# Reading a nanobody interface: swaps against a DUF5615 protein

The target is a DUF5615 domain-containing protein from Chloroflexota. Its site combines a short strand with neighbouring helices and loops, presenting both hydrophobic and charged side chains.

Target sequence: MTGKPIKLLLDEHIWEGLTEALTQRGYDVVHIANTEQRGIDDELLLALATAEGRAVLTYNVRHFVPLVRLWYEAGREHAGVILSTQLPPGELLRQVEMLLTTLSADELKNTARWLQEFGADS

Starting nanobody: EVQLVESGGGLVQPGGSLRLSCAASGFTFSDHDMSWVRQAPGKGLEWIGRIYTDGSILYNPSLKSLVTISRDNSKNTLYLQMNSLRAEDTATYYCARYAGPGGGINYWGQGTTVTVSS

Here is the predicted structure of the unmutated complex.
Amino acid sequence: MTGKPIKLLLDEHIWEGLTEALTQRGYDVVHIANTEQRGIDDELLLALATAEGRAVLTYNVRHFVPLVRLWYEAGREHAGVILSTQLPPGELLRQVEMLLTTLSADELKNTARWLQEFGADS
Amino acid sequence: EVQLVESGGGLVQPGGSLRLSCAASGFTFSDHDMSWVRQAPGKGLEWIGRIYTDGSILYNPSLKSLVTISRDNSKNTLYLQMNSLRAEDTATYYCARYAGPGGGINYWGQGTTVTVSS
Repeated sequence: MTGKPIKLLLDEHIWEGLTEALTQRGYDVVHIANTEQRGIDDELLLALATAEGRAVLTYNVRHFVPLVRLWYEAGREHAGVILSTQLPPGELLRQVEMLLTTLSADELKNTARWLQEFGADS
Repeated sequence: EVQLVESGGGLVQPGGSLRLSCAASGFTFSDHDMSWVRQAPGKGLEWIGRIYTDGSILYNPSLKSLVTISRDNSKNTLYLQMNSLRAEDTATYYCARYAGPGGGINYWGQGTTVTVSS
């Protein structure tokens, strides 16, 4: 454990049970649907997450990849983005927990990471 | 200025082959892991794999037998070899750069389009 742990903000479409499962395992996770800001657009979601020091987990890869590039070009910092295709709940939990135990917050900051890098047999 | 410029896309018949190239400039190419991703029309992006600075490769398991990633650090170029192409391989293919050690992707190119059609 060489750095600060990653804190997460889960996009509206992520399985809400992931929040409870990860919280029970000691991780700091918030789901946007459990906030007053449910349904905000992707740039506002990234800005909110950044203000709270949270990486965003999202299935909306189509919109977030261009957004992360634009922020990089503009010199805007963020706490990171975790990109995934849709996964069954058990696999989602397994891969997210693998990512959280492998990376520190500093390692993810200002970058995007594919959740599939943390699949069963990487 | 960091630049990643993909090339080699085009129209190809099913069963054909293509090699895509990604020319890198504005950074020390040999210091960065690299990746290919693709996006089929109307679909989400699909990660193809990561090639490390030492040339070792981590592939998306669903694509491992379909593609070969390579790099030539002397030419600052990343490659994607695709063989036995199918209609479902029709996509825009993007080159991506990882940040330094332990980091994730922080830059993408504009993409090159491959169309597999009879």

All structures and binding outcomes here are computed rather than measured. Numbering is sequential along each chain, and residues belong to the binder unless marked as the target's.

At the start, CDR3 runs along target Thr111 to Arg113, while framework residues cover target Val65 and Trp114. Each candidate is built on, and compared with, the best design so far.

## Candidate 1

What does Arg50→Asn + Tyr107→Phe do to the interaction with the target?

Prediction: It loosens it greatly. In the starting design, CDR2's Arg50 forms a salt bridge with target Glu117, and CDR3's Tyr107 hydrogen-bonds to target Arg69 and rests against target Tyr72. The swaps remove a charge and a hydroxyl, but without a reliable bound structure, neither loss can be singled out.

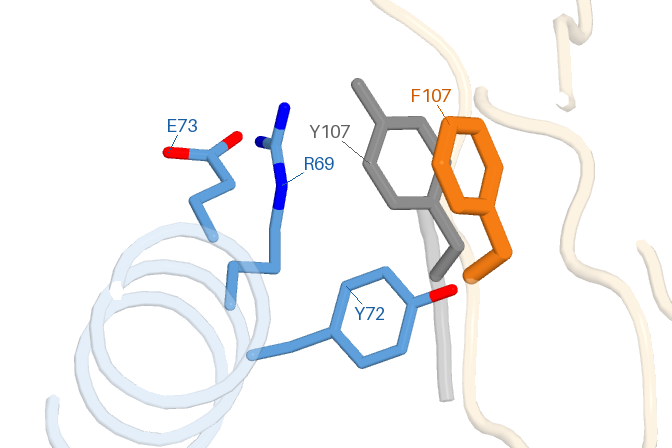
Tyr107→Phe, with the old side chain gray, the new one orange, and target Arg69, Tyr72 and Glu73 blue. The close-ups each come from a single predicted structure, whose polar contacts are dashed; the text goes by what most predictions agree on, which may be fewer bonds.

## Candidate 2

Does Arg50→Gly + Tyr98→Phe render the binder less effective?

Prediction: Yes, far less effective. Arg50 and CDR3's Tyr98 both engage target Glu117. Glycine cannot form the salt bridge, and phenylalanine lacks the hydrogen-bonding hydroxyl. The acid may be left short of partners, though the binder's placement is uncertain.

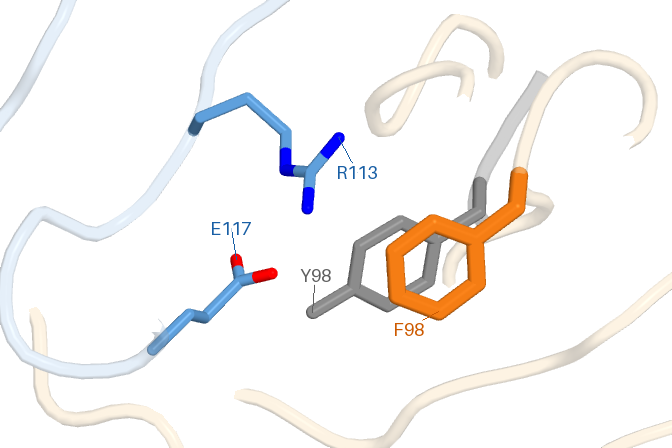
Tyr98→Phe beside target Arg113 and Glu117.

## Candidate 3

What is Ala99→Lys + Gly103→Ala likely to do to binding?

Prediction: Likely enhance it greatly, and both CDR3 swaps are carried forward. Ala99 only grazes target Thr111, whereas the longer lysine lies against it. Gly103's backbone hydrogen bond to target Arg113 gives way to light contact between Ala103 and target Glu107, Thr111 and Arg113. Better packing or a stiffer loop could explain the gain.

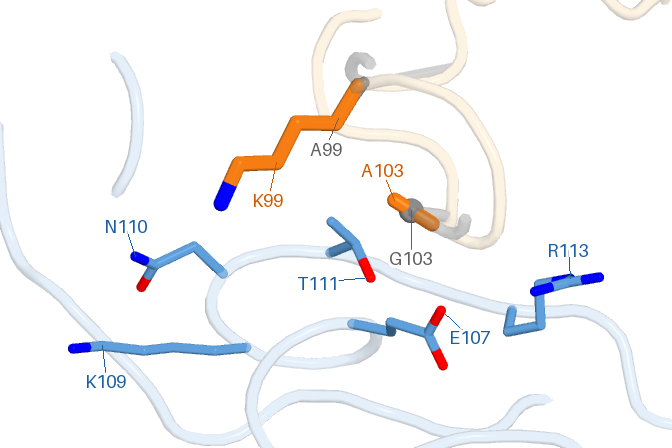
Ala99→Lys + Gly103→Ala near target Glu107, Thr111 and Arg113.

## Candidate 4

Does Gly102→Trp + Asn106→Trp strengthen or weaken the complex?

Prediction: It weakens it severely. Gly102's backbone hydrogen-bonds to target Arg113, while Asn106 brushes target Tyr72, Asn110 and Thr111. The large rings may crowd CDR3, but no dependable structure emerges to confirm this.

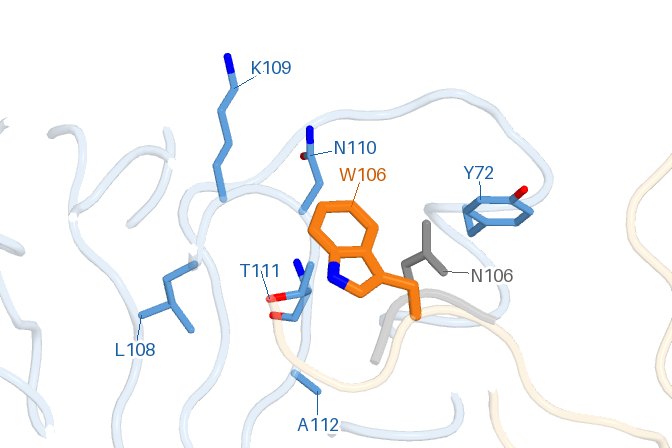
Asn106→Trp, overlaid on the earlier design's pose, near target Tyr72, Asn110 and Thr111.

## Candidate 5

Should Tyr98→Ala + Tyr107→Pro be considered a gain-of-binding variant?

Prediction: No, it loses binding heavily, and its position on the target is unresolved. The swaps remove the rings that rest on target Glu117 and Tyr72, respectively. Proline may also distort the end of CDR3.

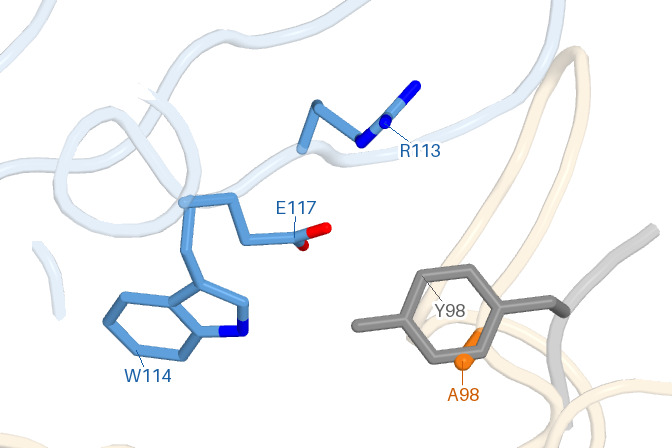
Tyr98→Ala, overlaid on the earlier pose, near target Arg113, Trp114 and Glu117.

## Candidate 6

True or false: Tyr98→Arg + Asn106→Val would outperform the best design so far.

Prediction: False, it would fall far short. Arginine might seem a natural partner for target Glu117, but it may not reproduce tyrosine's ring packing and hydrogen-bond geometry. Valine also alters the lightly engaged position 106, and the new contacts cannot be trusted.

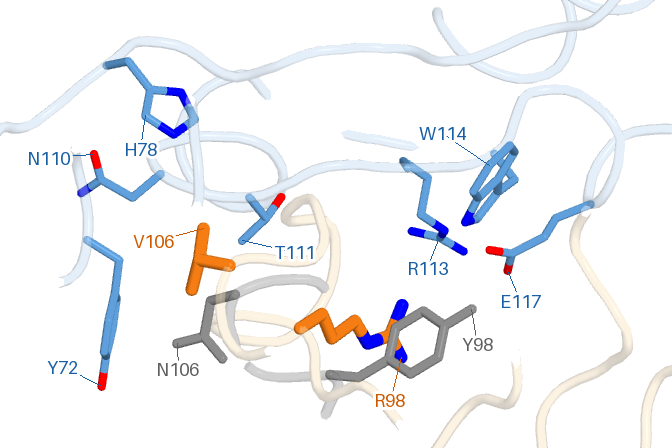
Tyr98→Arg + Asn106→Val, overlaid on the earlier pose, near target Tyr72, Thr111 and Glu117.

## Candidate 7

What does Tyr98→Asn + Gly104→Asp do to the interaction?

Prediction: It loosens it sharply, leaving no clear binding arrangement. Asparagine is probably too short to replace tyrosine at target Glu117. Gly104's backbone hydrogen-bonds to target Thr111, an approach that may leave little room for a side chain.

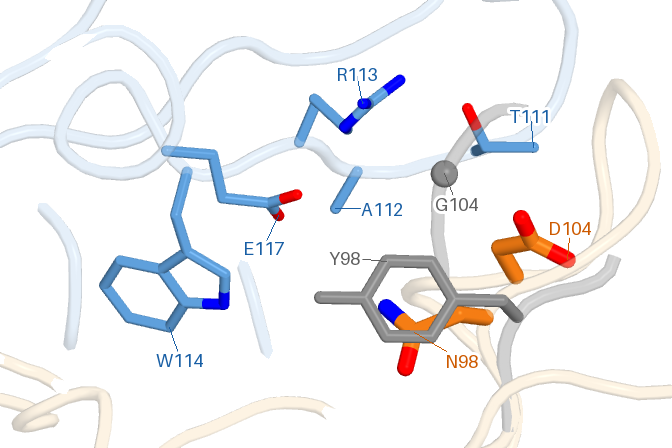
Tyr98→Asn + Gly104→Asp, overlaid on the earlier pose, near target Thr111, Arg113 and Glu117.

## Candidate 8

Does Tyr98→Arg + Ala103→Trp make the binder less effective?

Prediction: Yes, much less effective. The ring against target Glu117 disappears, and a bulky one arrives where alanine skims target Glu107, Thr111 and Arg113. Either could disturb the fit, which cannot be modelled with confidence.

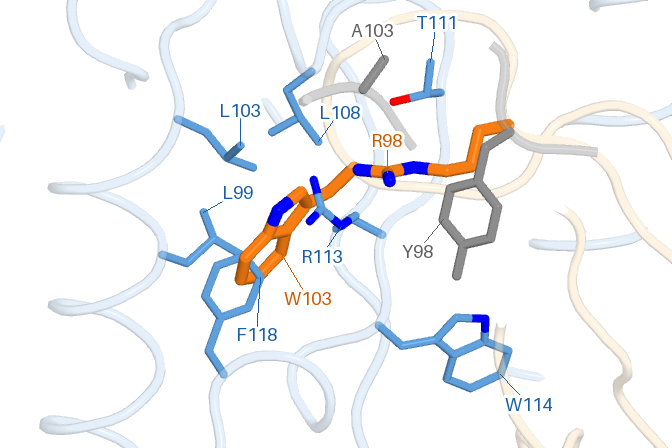
Tyr98→Arg + Ala103→Trp, overlaid on the earlier pose, near target Leu103, Thr111, Arg113 and Trp114.

## Candidate 9

What is Arg50→Pro + Asn106→Ile likely to do to binding?

Prediction: Likely nothing notable, so neither swap is kept. Proline gives up the salt bridge to target Glu117 but also removes a positive charge near target Arg113. Trp47 loses its packing against target Glu117, while Tyr52 gains a hydrogen bond to it. Ile106 settles against target Tyr72, to which Tyr107 now hydrogen-bonds. These changes plausibly cancel, suggesting that Arg50 is replaceable in some settings.

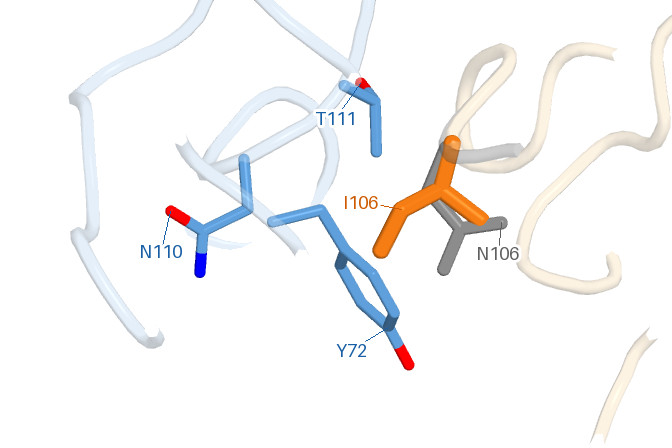
Asn106→Ile beside target Tyr72, Asn110 and Thr111.

## Candidate 10

Does Gly102→Asn + Gly104→Thr strengthen or weaken the complex?

Prediction: It weakens it greatly. These glycines hydrogen-bond through their backbones to target Arg113 and Thr111, respectively. Branched threonine may resist the shape that position 104 needs, although the bound geometry is uncertain and asparagine could contribute.

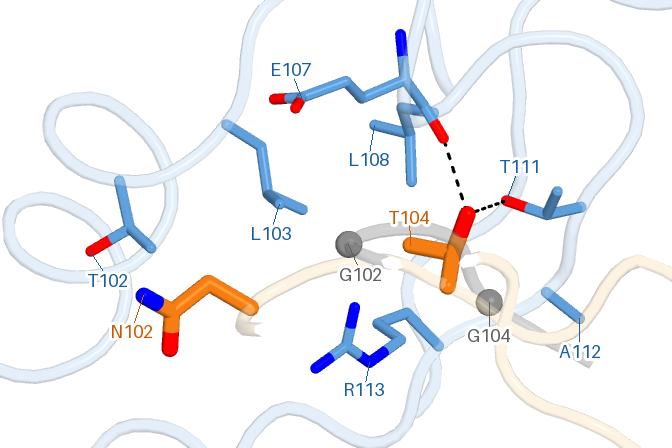
Gly102→Asn + Gly104→Thr near target Glu107, Thr111 and Arg113.

## Candidate 11

Should His32→Tyr + Gly102→Arg be considered a gain-of-binding variant?

Prediction: Yes, it gains binding, and both swaps are carried forward. Arg102 keeps the backbone bond to target Arg113, lies along target Glu107 in a salt bridge, and hydrogen-bonds to the backbone of target Thr102. Ile105 and Trp108 also gain packing against target Trp114. Position 32, in CDR1, has no lasting target contact before or after, so the long, positive arginine is the likelier cause, though it is not tested alone.

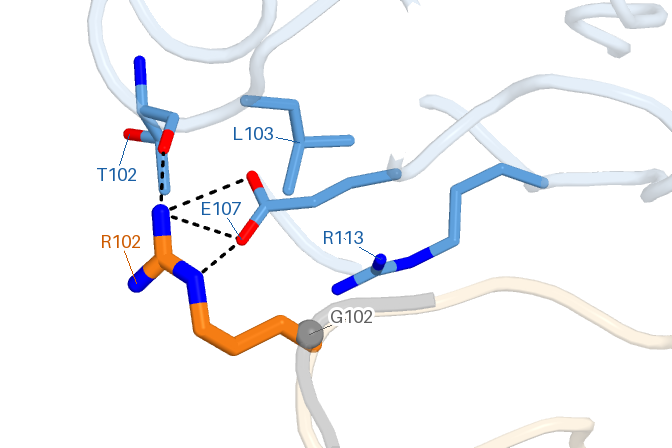
Gly102→Arg beside target Thr102, Leu103, Glu107 and Arg113.

## Candidate 12

True or false: Arg102→Leu + Gly104→Thr would outperform the best design so far.

Prediction: False, it would badly underperform, with no convincing placement on the target. Leucine cannot supply arginine's polar bonds to target Glu107 and Thr102, and threonine may disrupt the close approach to target Thr111.

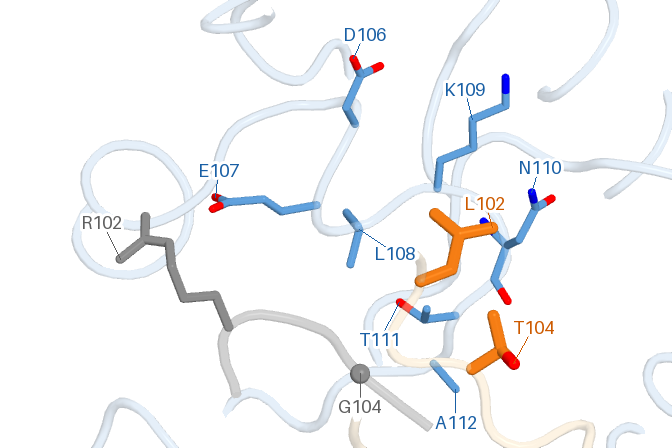
Arg102→Leu + Gly104→Thr, overlaid on the earlier pose, near target Glu107, Thr111 and Ala112.

## Candidate 13

What does Tyr98→Leu + Ile105→Val do to the interaction?

Prediction: It loosens it drastically. Val105 preserves isoleucine's backbone pairing with target Ala112 and its contact with target Trp114. Leu98, however, loses tyrosine's hold on target Glu117. Leu58's packing against that acid and Ala103's backbone bond to target Arg113, both present in the best design so far, also vanish. The contacts point toward position 98 without proving it responsible.

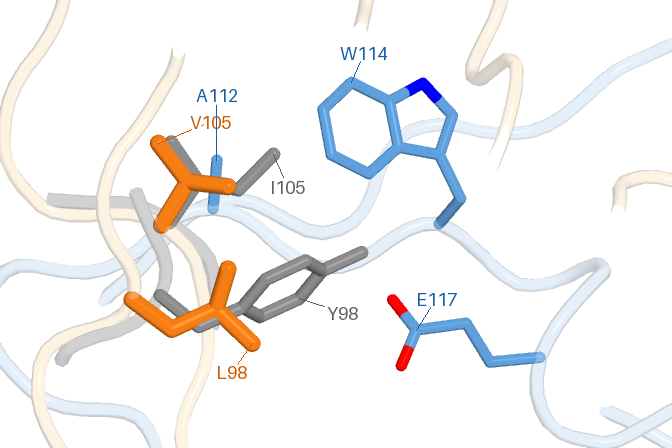
Tyr98→Leu + Ile105→Val near target Ala112, Trp114 and Glu117.

## Candidate 14

Does Phe29→Ile + Arg102→Gly render the binder less effective?

Prediction: Yes, far less effective. Glycine retains the backbone bond to target Arg113 but loses target Glu107 and Thr102. Leu58 slips from target Glu117, and Ile105 and Trp108 from target Trp114. This supports a role for arginine's side chain, although CDR1's position 29, without a stable target contact in either form, could affect folding.

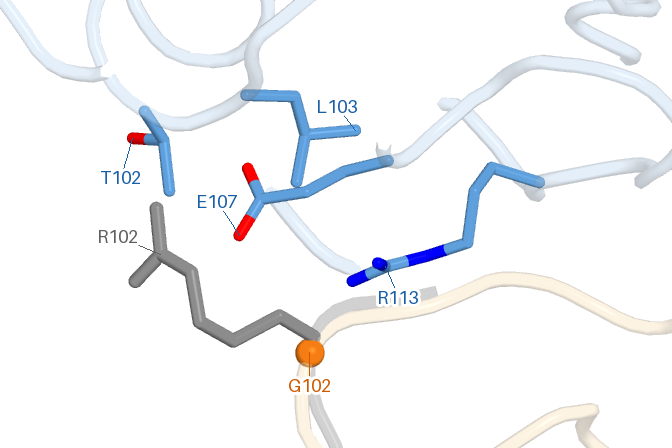
Arg102→Gly beside target Thr102, Glu107 and Arg113.

## Candidate 15

What is Tyr52→Arg + Ala103→Gly likely to do to binding?

Prediction: Likely little or nothing, so the best design so far stands. Neither residue at CDR2's position 52 engages the target consistently. Gly103 trades alanine's backbone bond to target Arg113 for glancing contacts. The tie hints that Lys99 matters more than Ala103 in candidate 3, though neither is isolated.

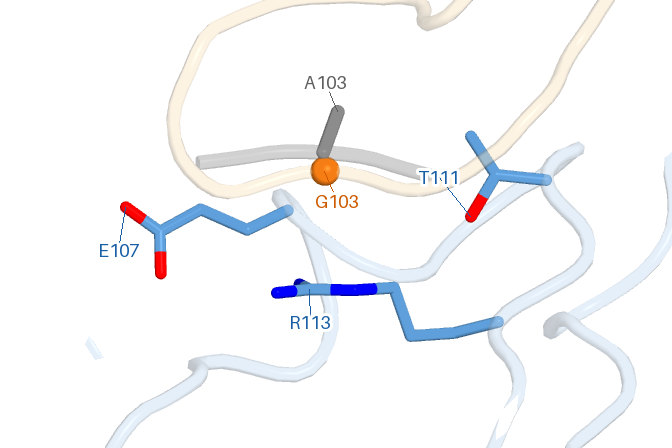
Ala103→Gly beside target Glu107, Thr111 and Arg113.

## Candidate 16

Does Ile105→His + Asn106→Met strengthen or weaken the complex?

Prediction: It weakens it severely. Ile105 pairs backbones with target Ala112 and leans on target Trp114. Histidine is more polar and may suit this hydrophobic spot poorly. The complex is too uncertain to show what methionine does at the loosely contacting position 106.

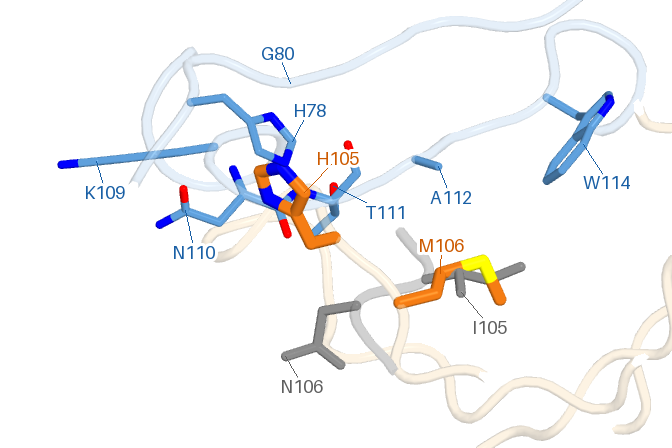
Ile105→His + Asn106→Met, overlaid on the earlier pose, near target Asn110, Ala112 and Trp114.

## Candidate 17

Should Tyr98→Lys + Asn106→Tyr count as a gain-of-binding variant?

Prediction: No, it suffers a large loss, and no trustworthy complex results. As with arginine, positive charge may be no substitute for tyrosine against target Glu117. The added ring at position 106 could also interfere.

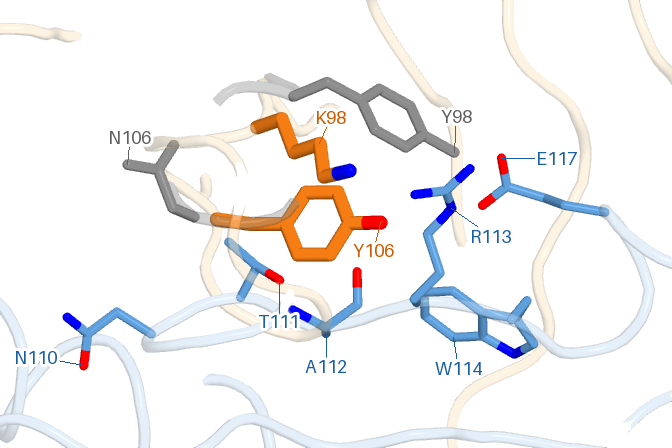
Tyr98→Lys + Asn106→Tyr, overlaid on the earlier pose, near target Asn110, Thr111 and Glu117.

## Candidate 18

True or false: Gly104→Phe + Ile105→Phe would outperform the best design so far.

Prediction: False, it would trail far behind. Both positions hydrogen-bond through their backbones, to target Thr111 and Ala112 respectively. Adjacent rings plausibly push this segment away, though where the binder then sits is unclear.

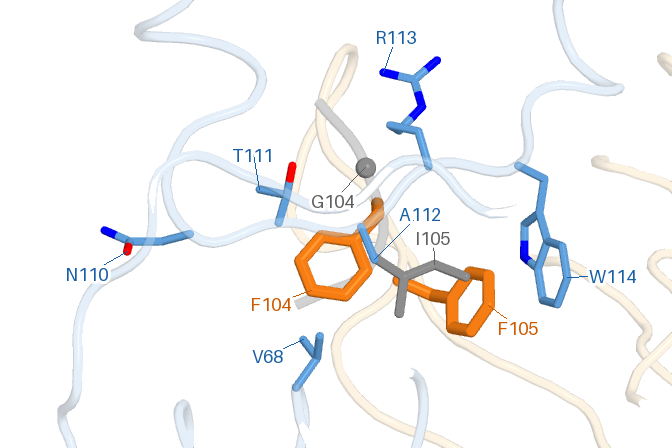
Gly104→Phe + Ile105→Phe near target Val68, Thr111, Ala112 and Trp114.

## What this target wants

The best design overall is candidate 11, carrying His32→Tyr + Ala99→Lys + Gly102→Arg + Gly103→Ala. It is predicted to bind far better than the start.

Final sequence: EVQLVESGGGLVQPGGSLRLSCAASGFTFSDYDMSWVRQAPGKGLEWIGRIYTDGSILYNPSLKSLVTISRDNSKNTLYLQMNSLRAEDTATYYCARYKGPRAGINYWGQGTTVTVSS

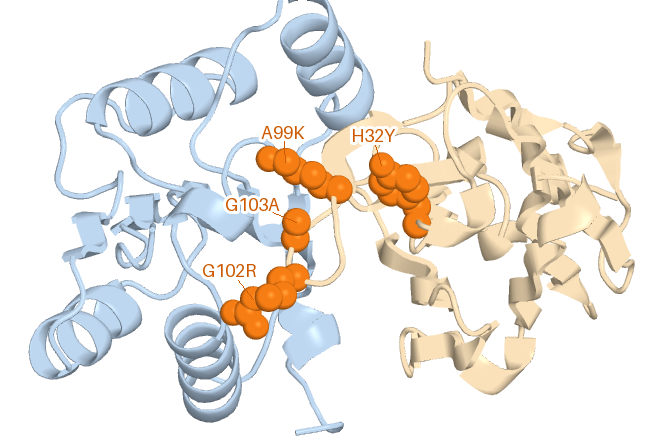
The final complex, with the target pale blue, the binder pale orange, and side chains that differ from the start as orange spheres.

The predictions favor a CDR3 whose backbone, from position 102 to 105, hydrogen-bonds along target Thr111 to Arg113. The preferred residues appear to be tyrosine at 98 for target Glu117, lysine at 99 against target Thr111, arginine at 102 for target Glu107, glycine or alanine at 103, glycine at 104, and a branched hydrophobic residue such as isoleucine at 105. Tyr107 adds a ring against target Tyr72.

The modelled interface also rests on framework residues that no swap tests. Val37, Leu45, Trp47 and Trp108 surround target Trp114, with Leu45 and Trp108 also covering target Phe64 and Val65.

Positions 50, 52 and 106 can change without predicted cost in certain pairings. The predictions disfavor every candidate that replaces Tyr98, Gly104, Ile105 or Tyr107, removes Arg102, or introduces an aromatic ring at positions 102 to 106. Because the swaps come in pairs, each single-position preference remains an inference.